The site in question poses a mixed chemical problem. Its helices and connecting loops are rich in glutamates, which are costly to remove from water without a polar partner, yet they also display aromatic and aliphatic side chains that favor nonpolar company. The target is a sigma-70 family RNA polymerase sigma factor from Lachnospiraceae, possibly a single domain of it, and the binder is an antibody Fv. Every structure and outcome here reflects a computational prediction of the interface, and none comes from an experiment.

Target sequence: MGNNKEIQRQQYNRTVTMLKQYRDAQFFIQHTTDEESRQRTEAAVQHITAALEEIQRRRQQAEREEEYTALHMYYMQGYTYEQIEKELNTGKDTPRRWITAAVKELAVMVYGIE

Starting Fv: VH: QVQLVQSGAEVKKPGSSVKVSCKASGGNLAYFPHSWVRQAPGQGLEWMGWIRPLFKKINYAQKFQGRVIITADESSNTAYMELNSLKSEDTAVYYCAKEAPFGSSSGRSSSGGALDIWGQGTMVTVSS VL: DIVLTQTPLSLPVSLGDQASISCRSSQSVLNSNGENALHWYLQKPGQSPKLLIYKASNRASGVPDRFSGSGSGTDFTLKISRVEAEDLGVYFCSQGLKRSRITFGAGTKLELK

Computed backbone of the complex, before any changes:
């Protein structure tokens, strides 16, 4: 099938991996003695952090704050989709859809358009 | 189920300050905007300000700008409201309240400022 | 700030009566998604306010269906189809149109004749 769809899927998956590793990467930066690894990790973390701040800004400006809240609960605090549905009083699958859309936007911010 | 428990009643002299606490349980303070609302004896409700901890935003009612400080401590899951330069007309019950996450299925708005859970209130009496 | 004007300020009733309370906003509280950021609270004597109606017409959890809200933009109404003793108290409308400051109406005291 189309090469663009495979590239987008790979970029999405890479973004998911970085988000899942985000807290561990921050711990590594604070505690490592390997300056070269720290600098490399810091650059990656700073890029995704700026992208997260932009998603936060976009959702707030659009009056859709709960979409960013769901993203933060899931990737930064380890909530399950079910817990988010309960906490934010959403329908089934709503947090998953919001989070997926946000990660697609993040992937473009981090990796560009191919 | 979220509950908000406030600190106890206080008696203050004019010119002093008061700091009221509001401890959340059954939910994470960071994820919901919190408002402070006061009610003088026999009077209506008067909004003082809100804090949106996740978004690092605070908004104060114009009447209280410069006298009120609203903060949140995520490690203790507690919000605070400090009112400075107290006068006798500041005698009131002070409430903390959280916004509800209504309308999530629409995906287009949050609570619209609806306050679904309220603390029990803290009476602050300012007397000379 | 958006000013909310409630009428009447006092509403004497007999139990079983229908009651109607008006809230008029100085500006539209209708957001870009077609939702009204207008809410109703009941405060019983000695208690904290309790949310009854959010976004003009939605009953909060546990609120009896004898309470209904209607209106859009600037004019809103809370109706109680059959007043019960537990409904007595002060009713407040409030608005929280996105990033604007929250404001309250002056309140309507629902009391026995």
């Amino acid at each position: 099938m189309g090469n663009n769809k495979e590239i987008q899927r790979q970029q999405y998956n890479r973004t998911v991996t970085m988000l899942k590793q985000y807290r561990d990467a921050q711990f590594f930066i604070q505690h490592t003695t390997d300056e070269e690894s720290r600098q490399r990790t810091e650059a990656a973390v700073q890029h995704i952090t700026a992208a997260l701040e932009e998603i936060q800004r976009r959702r707030q400006q659009a009056e859709r704050e709960e979409e960013y809240t769901a993203l933060h609960m899931y990737y930064m605090q380890g909530y399950t989709y079910e817990q988010i549905e309960k906490e934010l009083n959403t329908g089934k699958d709503t947090p998953r859809r919001w989070i997926t859309a946000a990660v697609k936007e993040l992937a473009v911010m981090v990796y560009g358009i191919e | 189920q979220v509950q908000l428990v406030q600190s106890g009643a206080e008696v203050k002299k004019p010119g002093s300050s008061v700091k009221v606490s509001c401890k959340a349980s059954g939910g994470n303070l960071a994820y919901f905007p919190h408002s402070w609302v006061r009610q003088a004896p026999g009077q209506g409700l008067e909004w003082m300000g809100w804090i949106r901890p996740l978004f690092k935003k605070i908004n104060y009612a114009q009447k209280f700008q410069g006298r009120v400080i609203i903060t949140a401590d995520e490690s203790s899951n507690t919000a605070y409201m400090e009112l400075n330069s107290l006068k006798s007309e500041d005698t009131a019950v002070y409430y903390c309240a959280k916004e509800a996450p209504f309308g999530s299925s629409s995906g287009r708005s949050s609570s619209g400022g609806a306050l679904d859970i309220w603390g029990q209130g803290t009476m602050v009496t300012v007397s000379s | 700030d958006i000013v909310l004007t409630q009428t009447p300020l006092s509403l004497p009733v007999s139990l079983g009566d229908q009651a109607s309370i008006s809230c008029r906003s100085s500006q539209s509280v209708l957001n870009s998604n077609g939702e009204n950021a207008l809410h109703w609270y009941l405060q019983k004597p000695g208690q904290s306010p309790k949310l009854l109606i959010y976004k003009a017409s939605n009953r909060a959890s546990g609120v009896p269906d004898r309470f209904s809200g209607s209106g859009s933009g600037t004019d809103f109404t809370l109706k109680i189809s059959r007043v019960e003793a537990e409904d007595l108290g002060v009713y407040f409308c409030s608005q929280g149109l996105k990033r604007s400051r929250i404001t309250f109406g002056a309140g309507t005291k629902l009391e026995l004749k």

Heavy-chain and light-chain residues carry the prefixes H: and L:, and residues without a prefix belong to the target. Numbering runs sequentially along each chain and follows no antibody scheme. Each mutant is compared with the parent sequence, meaning the best design up to that point. The starting Fv has no reliably predicted binding mode, so its residues have no assignable contacts.

The first mutant, H:L54Y, replaces an aliphatic side chain in CDR-H2 with a larger aromatic one. It ranks worse than the parent sequence. Its placement on the target is also uncertain, so no contact explains the loss.

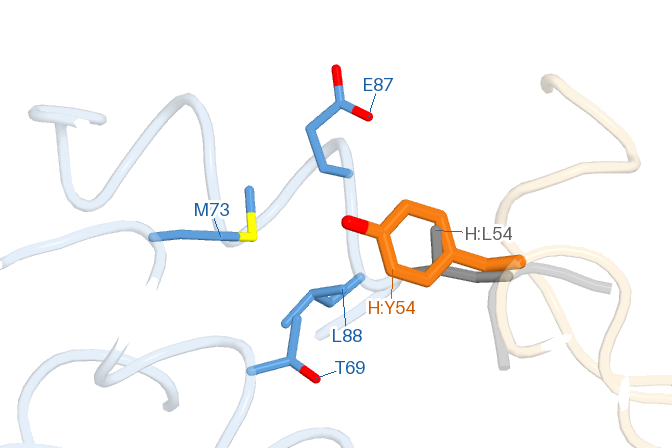
H:L54Y near T69, M73, E87 and L88, with the old binder laid onto the new pose; close-ups show the old side chain in gray, the new one in orange and target residues in blue. Dashes in these pictures mark polar contacts in a single prediction; the discussion ignores those that don't recur across predictions.

H:F55W/H:S109E enlarges an aromatic residue in CDR-H2 and adds an acid to CDR-H3. Computed binding goes down. The complex remains poorly defined, and the effects of the two mutations cannot be separated.

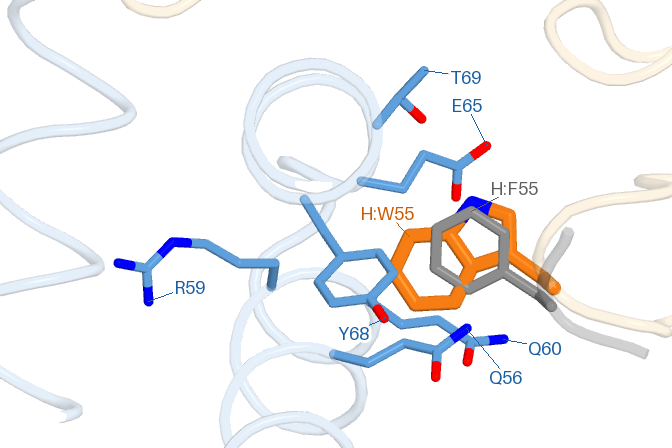
H:F55W with target residues Q56, R59, Q60, E65, Y68 and T69.

H:P101D exchanges a rigid CDR-H3 proline for a short acidic residue. The calculation disfavors it. A carboxylate may be unwelcome near so acidic a surface, but without a dependable pose this is conjecture.

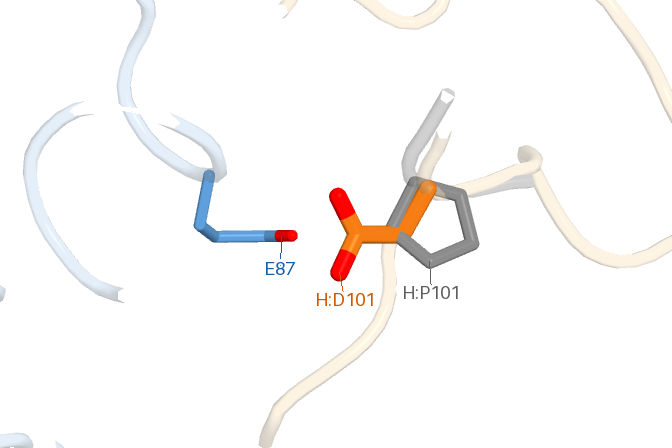
H:P101D near E87, with the old binder laid onto the new pose.

Further along CDR-H3, H:R108I trades a positive charge for a branched hydrocarbon. Predicted affinity is lower. Losing a charge complementary to the glutamates could matter, although no contacts are available to support the idea.

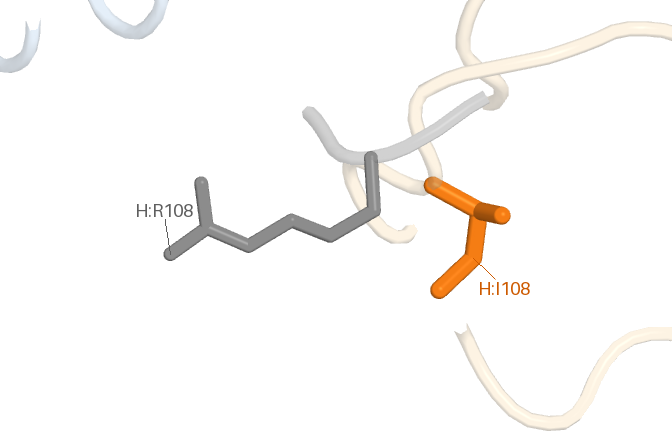
H:R108I, with the old binder laid onto the new pose and no target residue close enough to be drawn.

H:G107K puts a long basic side chain on the neighboring glycine. This mutant ranks about level with the parent sequence and is not retained. The added positive charge does not by itself settle the Fv on the target.

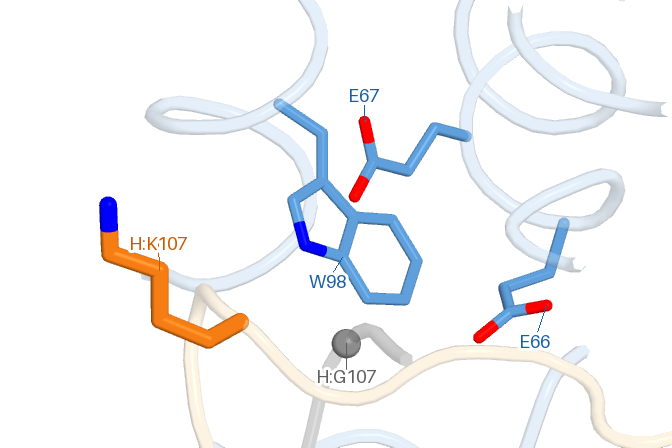
H:G107K with target residues E66, E67 and W98.

H:F32V/H:P101L places aliphatic residues in both CDR-H1 and CDR-H3. The pair is predicted to bind worse. No clear binding mode emerges, and either mutation could be responsible.

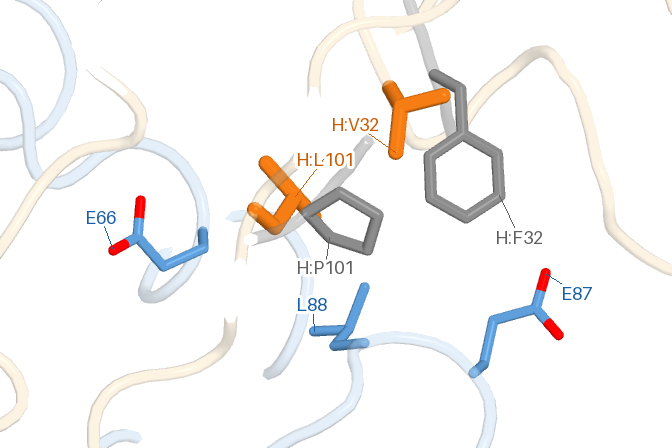
H:P101L and H:F32V with target residues E66, E87 and L88.

H:P101G/L:N31W makes CDR-H3 more flexible and adds a bulky indole to CDR-L1. It ranks worse. The pose is again unresolved, which leaves the cause open.

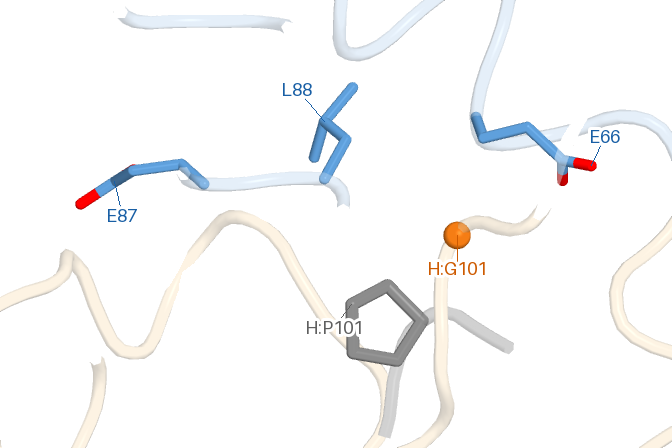
H:P101G with target residues E66, E87 and L88.

H:Y31F/H:F55W removes a hydroxyl from CDR-H1 and enlarges the CDR-H2 phenylalanine. Predicted affinity falls, and the interface stays undefined. Both mutants containing H:F55W thus lose ground, though neither tests it alone.

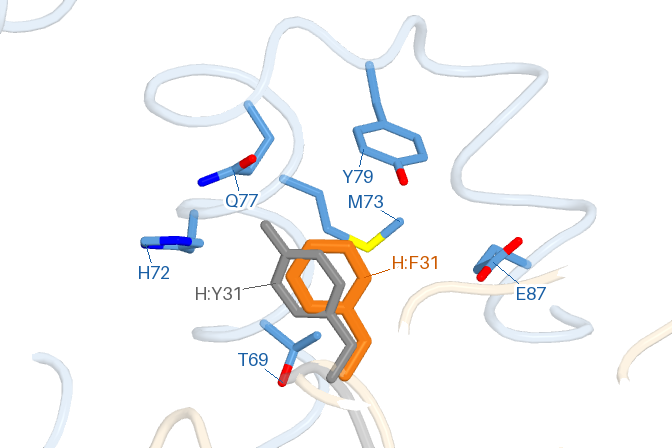
H:Y31F with target residues T69, H72, M73, Q77, Y79 and E87.

H:P101T/H:S105E introduces a small hydroxyl-bearing residue and an acid into CDR-H3. The calculation favors this mutant, and it becomes the parent sequence. Contacts can now be assigned: H:T101 rests against E66 and L88, while H:E105 only grazes R97. Threonine plausibly suits a spot between an acid and a leucine because it is compact, uncharged and partly polar, a combination that proline, aspartate, leucine and glycine do not offer. The gain nevertheless belongs to the pair.

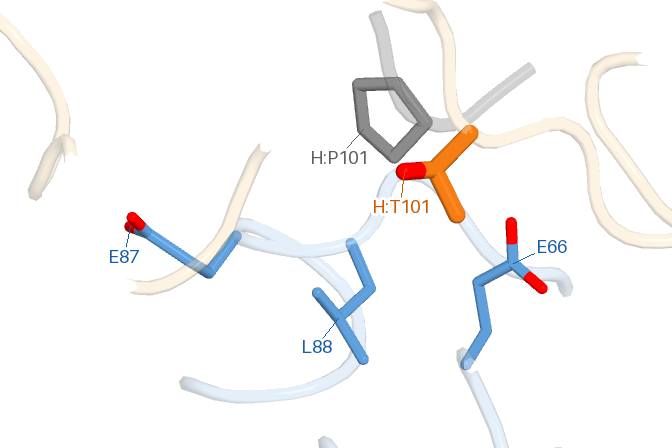
H:P101T with target residues E66, E87 and L88.

H:G103V/H:R108K alters two more CDR-H3 positions. In the parent sequence, H:G103 makes only glancing contact with N89 and T90, and H:R108 lies against R64, close to a charge of its own sign. Computed binding goes up sharply, and both mutations are carried forward. H:V103 packs against T94 and W98, while H:K108 keeps the same like-charge contact with R64. The unchanged H:S109 now hydrogen bonds to E66, bonds through its backbone to E67, and meets W98. The likeliest explanation is that valine covers nonpolar surface that glycine cannot reach and helps seat the loop, although a contribution from lysine is not excluded.

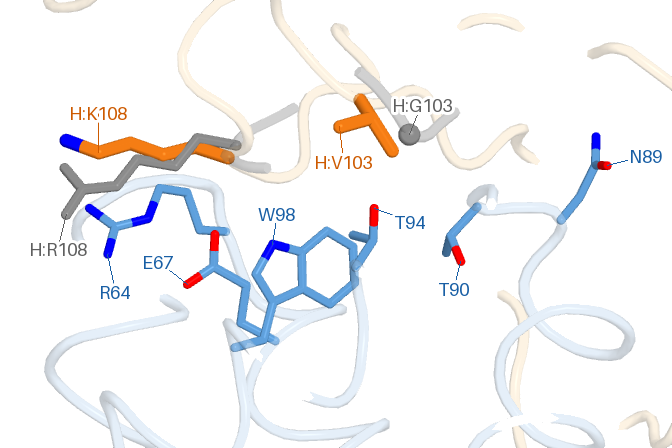
H:R108K and H:G103V with target residues R64, E67, N89, T90, T94 and W98.

L:A60F enlarges a CDR-L2 residue that has no persistent contact with the target. Predicted affinity is essentially unchanged, and the parent sequence stands. The phenylalanine finds no lasting partner either, so the position probably lies outside the interface.

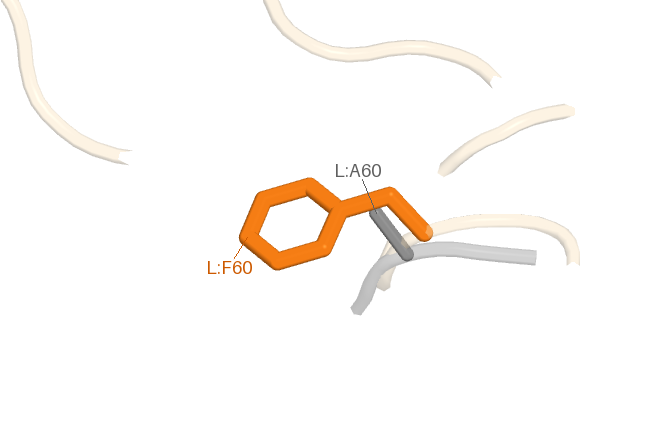
L:A60F, with no target residue close enough to be drawn.

H:A100I adds branched bulk to a CDR-H3 residue that lightly brushes E66. The mutant ranks far worse. H:I100 makes only marginal contact with N89, and the surrounding interface rearranges. H:Y31 leaves E87 to pack against and hydrogen bond with H72, and H:L54 gains contact with Y68. Meanwhile, the hydrogen bonds from the H:N28 backbone to E87 and from H:K57 to Q60 disappear. Isoleucine appears too large here, displacing the neighboring loops while gaining little of its own.

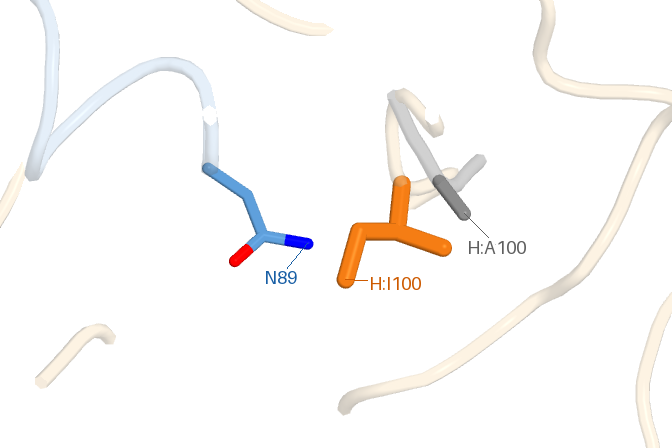
H:A100I with target residue N89.

H:N28S/H:F32H changes two CDR-H1 residues. H:N28 hydrogen bonds to E87 through its backbone, whereas H:F32 has no stable target partner. This mutant is predicted to bind worse. H:S28 preserves the backbone bond, and H:H32 bonds to the E87 backbone and touches L88. New hydrogen bonds also link H:Y31 to Q77 and Y79, and H:S109 to the R64 backbone. However, H:L54 loses T69, H:F55 loses Q60, and H:S109 loses its bond to E66. These losses may outweigh the added polar contacts.

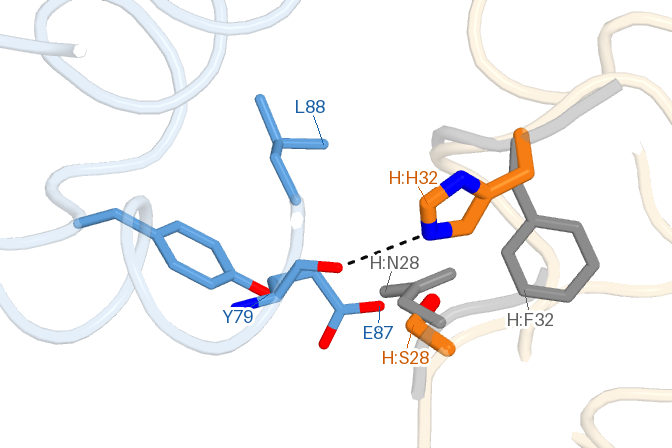
H:F32H and H:N28S with target residues Y79, E87 and L88.

H:K57R keeps the positive charge of a CDR-H2 lysine that hydrogen bonds to Q60. Predicted affinity is much lower. H:R57 lies against Q60 and forms a salt bridge with E65, and H:Y31 bonds to Q77 and Y79, but H:R52, H:L54 and H:F55 lose their packing against E65, T69 and Q60, respectively. The broader guanidinium group may crowd H:R52 at E65 and shift the loop. A new salt bridge seems to be poor compensation for established packing.

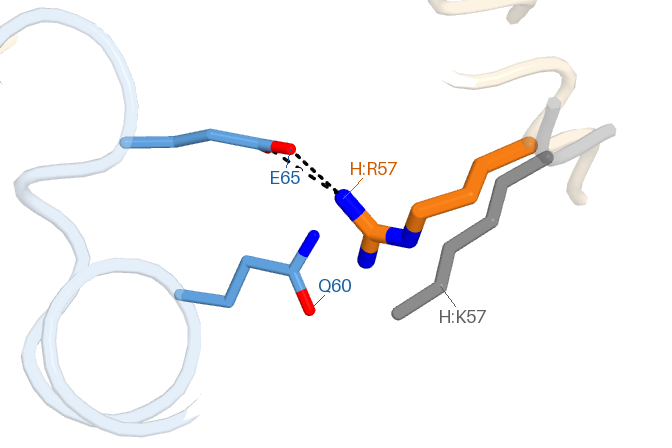
H:K57R with target residues Q60 and E65.

H:F32H on its own replaces the phenylalanine that lacks a consistent target contact, leaving H:N28 in place. It ranks better and becomes the parent sequence. H:H32 hydrogen bonds to both the backbone and the side chain of E87 and packs against E87 and L88. In addition, H:S109 gains a bond to the R64 backbone, and L:N31 meets E63. An imidazole probably fits because it retains a flat ring for the leucine while offering polar nitrogens to the glutamate. The comparison also points to H:N28S as the liability in the earlier pair, even though serine kept the backbone bond.

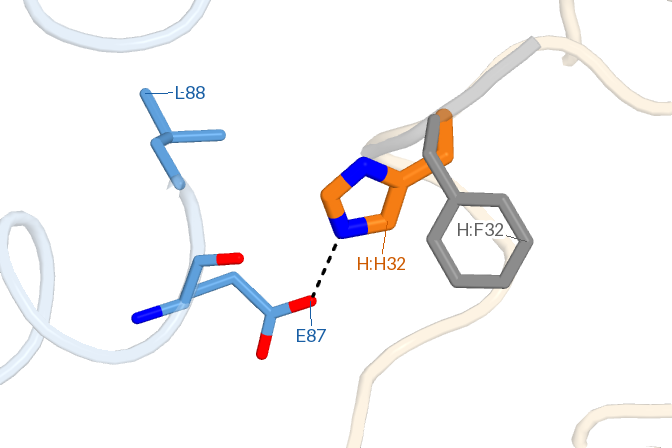
H:F32H with target residues E87 and L88.

H:N28P/H:S109T changes the asparagine whose backbone bonds to E87, along with the serine that bonds to R64, E66 and E67 and packs against E67 and W98. Computed binding goes down. H:P28 merely skims Y79 and E87, and H:T109 contacts only E66, by a hydrogen bond and packing. H:H32 loses L88 and its bond to the E87 backbone. H:R52 moves its salt bridge from E65 to E66, while H:L54 gains Y68 and a backbone bond to Q56. Proline has no amide hydrogen to donate, and the extra methyl of threonine may not fit where serine does, so either could cause the loss.

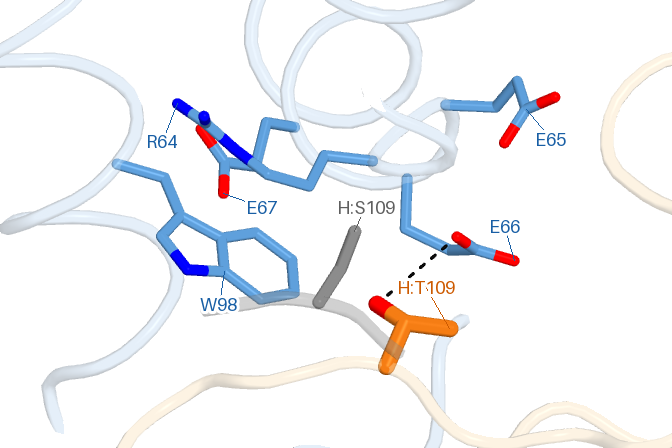
H:S109T with target residues R64, E65, E66, E67 and W98.

The best design overall carries H:F32H/H:P101T/H:G103V/H:S105E/H:R108K. It is predicted to bind far better than the starting Fv, and its modelled interface is well defined.

Final Fv: VH: QVQLVQSGAEVKKPGSSVKVSCKASGGNLAYHPHSWVRQAPGQGLEWMGWIRPLFKKINYAQKFQGRVIITADESSNTAYMELNSLKSEDTAVYYCAKEATFVSESGKSSSGGALDIWGQGTMVTVSS VL: DIVLTQTPLSLPVSLGDQASISCRSSQSVLNSNGENALHWYLQKPGQSPKLLIYKASNRASGVPDRFSGSGSGTDFTLKISRVEAEDLGVYFCSQGLKRSRITFGAGTKLELK

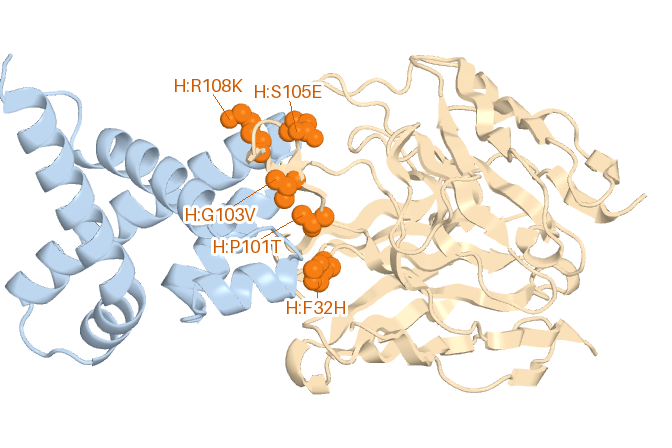
The whole final complex, with the target in pale blue, the binder in pale orange and the side chains that differ from the start as orange spheres.

The predictions favor a binder that gives this target's glutamates well-placed polar partners and covers the nonpolar surface beside them. In CDR-H3, that means a small alanine at H:100, a compact threonine at H:101 against E66, a hydrophobic valine at H:103 against T90, T94 and W98, and a serine at H:109 bonding to R64, E66 and E67. The H:G107 backbone adds a bond to W98. In CDR-H1, the calculation prefers asparagine at H:28 and histidine at H:32, both engaging E87, while the H:Y31 ring covers T69, M73, Y79 and E87. CDR-H2 supplies nonpolar packing, with H:L54 on T69 and H72 and H:F55 on Q56, Q60, E65 and Y68. The basic residues H:R52 and L:K98 pair with E65, and the small polar L:N31, L:S32 and L:N33 engage A62 and E63.

The changes to avoid, by the same predictions, are extra bulk at H:100 or H:54, arginine at H:57, aspartate at H:101, isoleucine at H:108, and probably any replacement of H:N28. Added charge or hydrogen bonds do not reliably raise computed binding. The favored changes fill an unused part of the interface while leaving the existing contacts in place.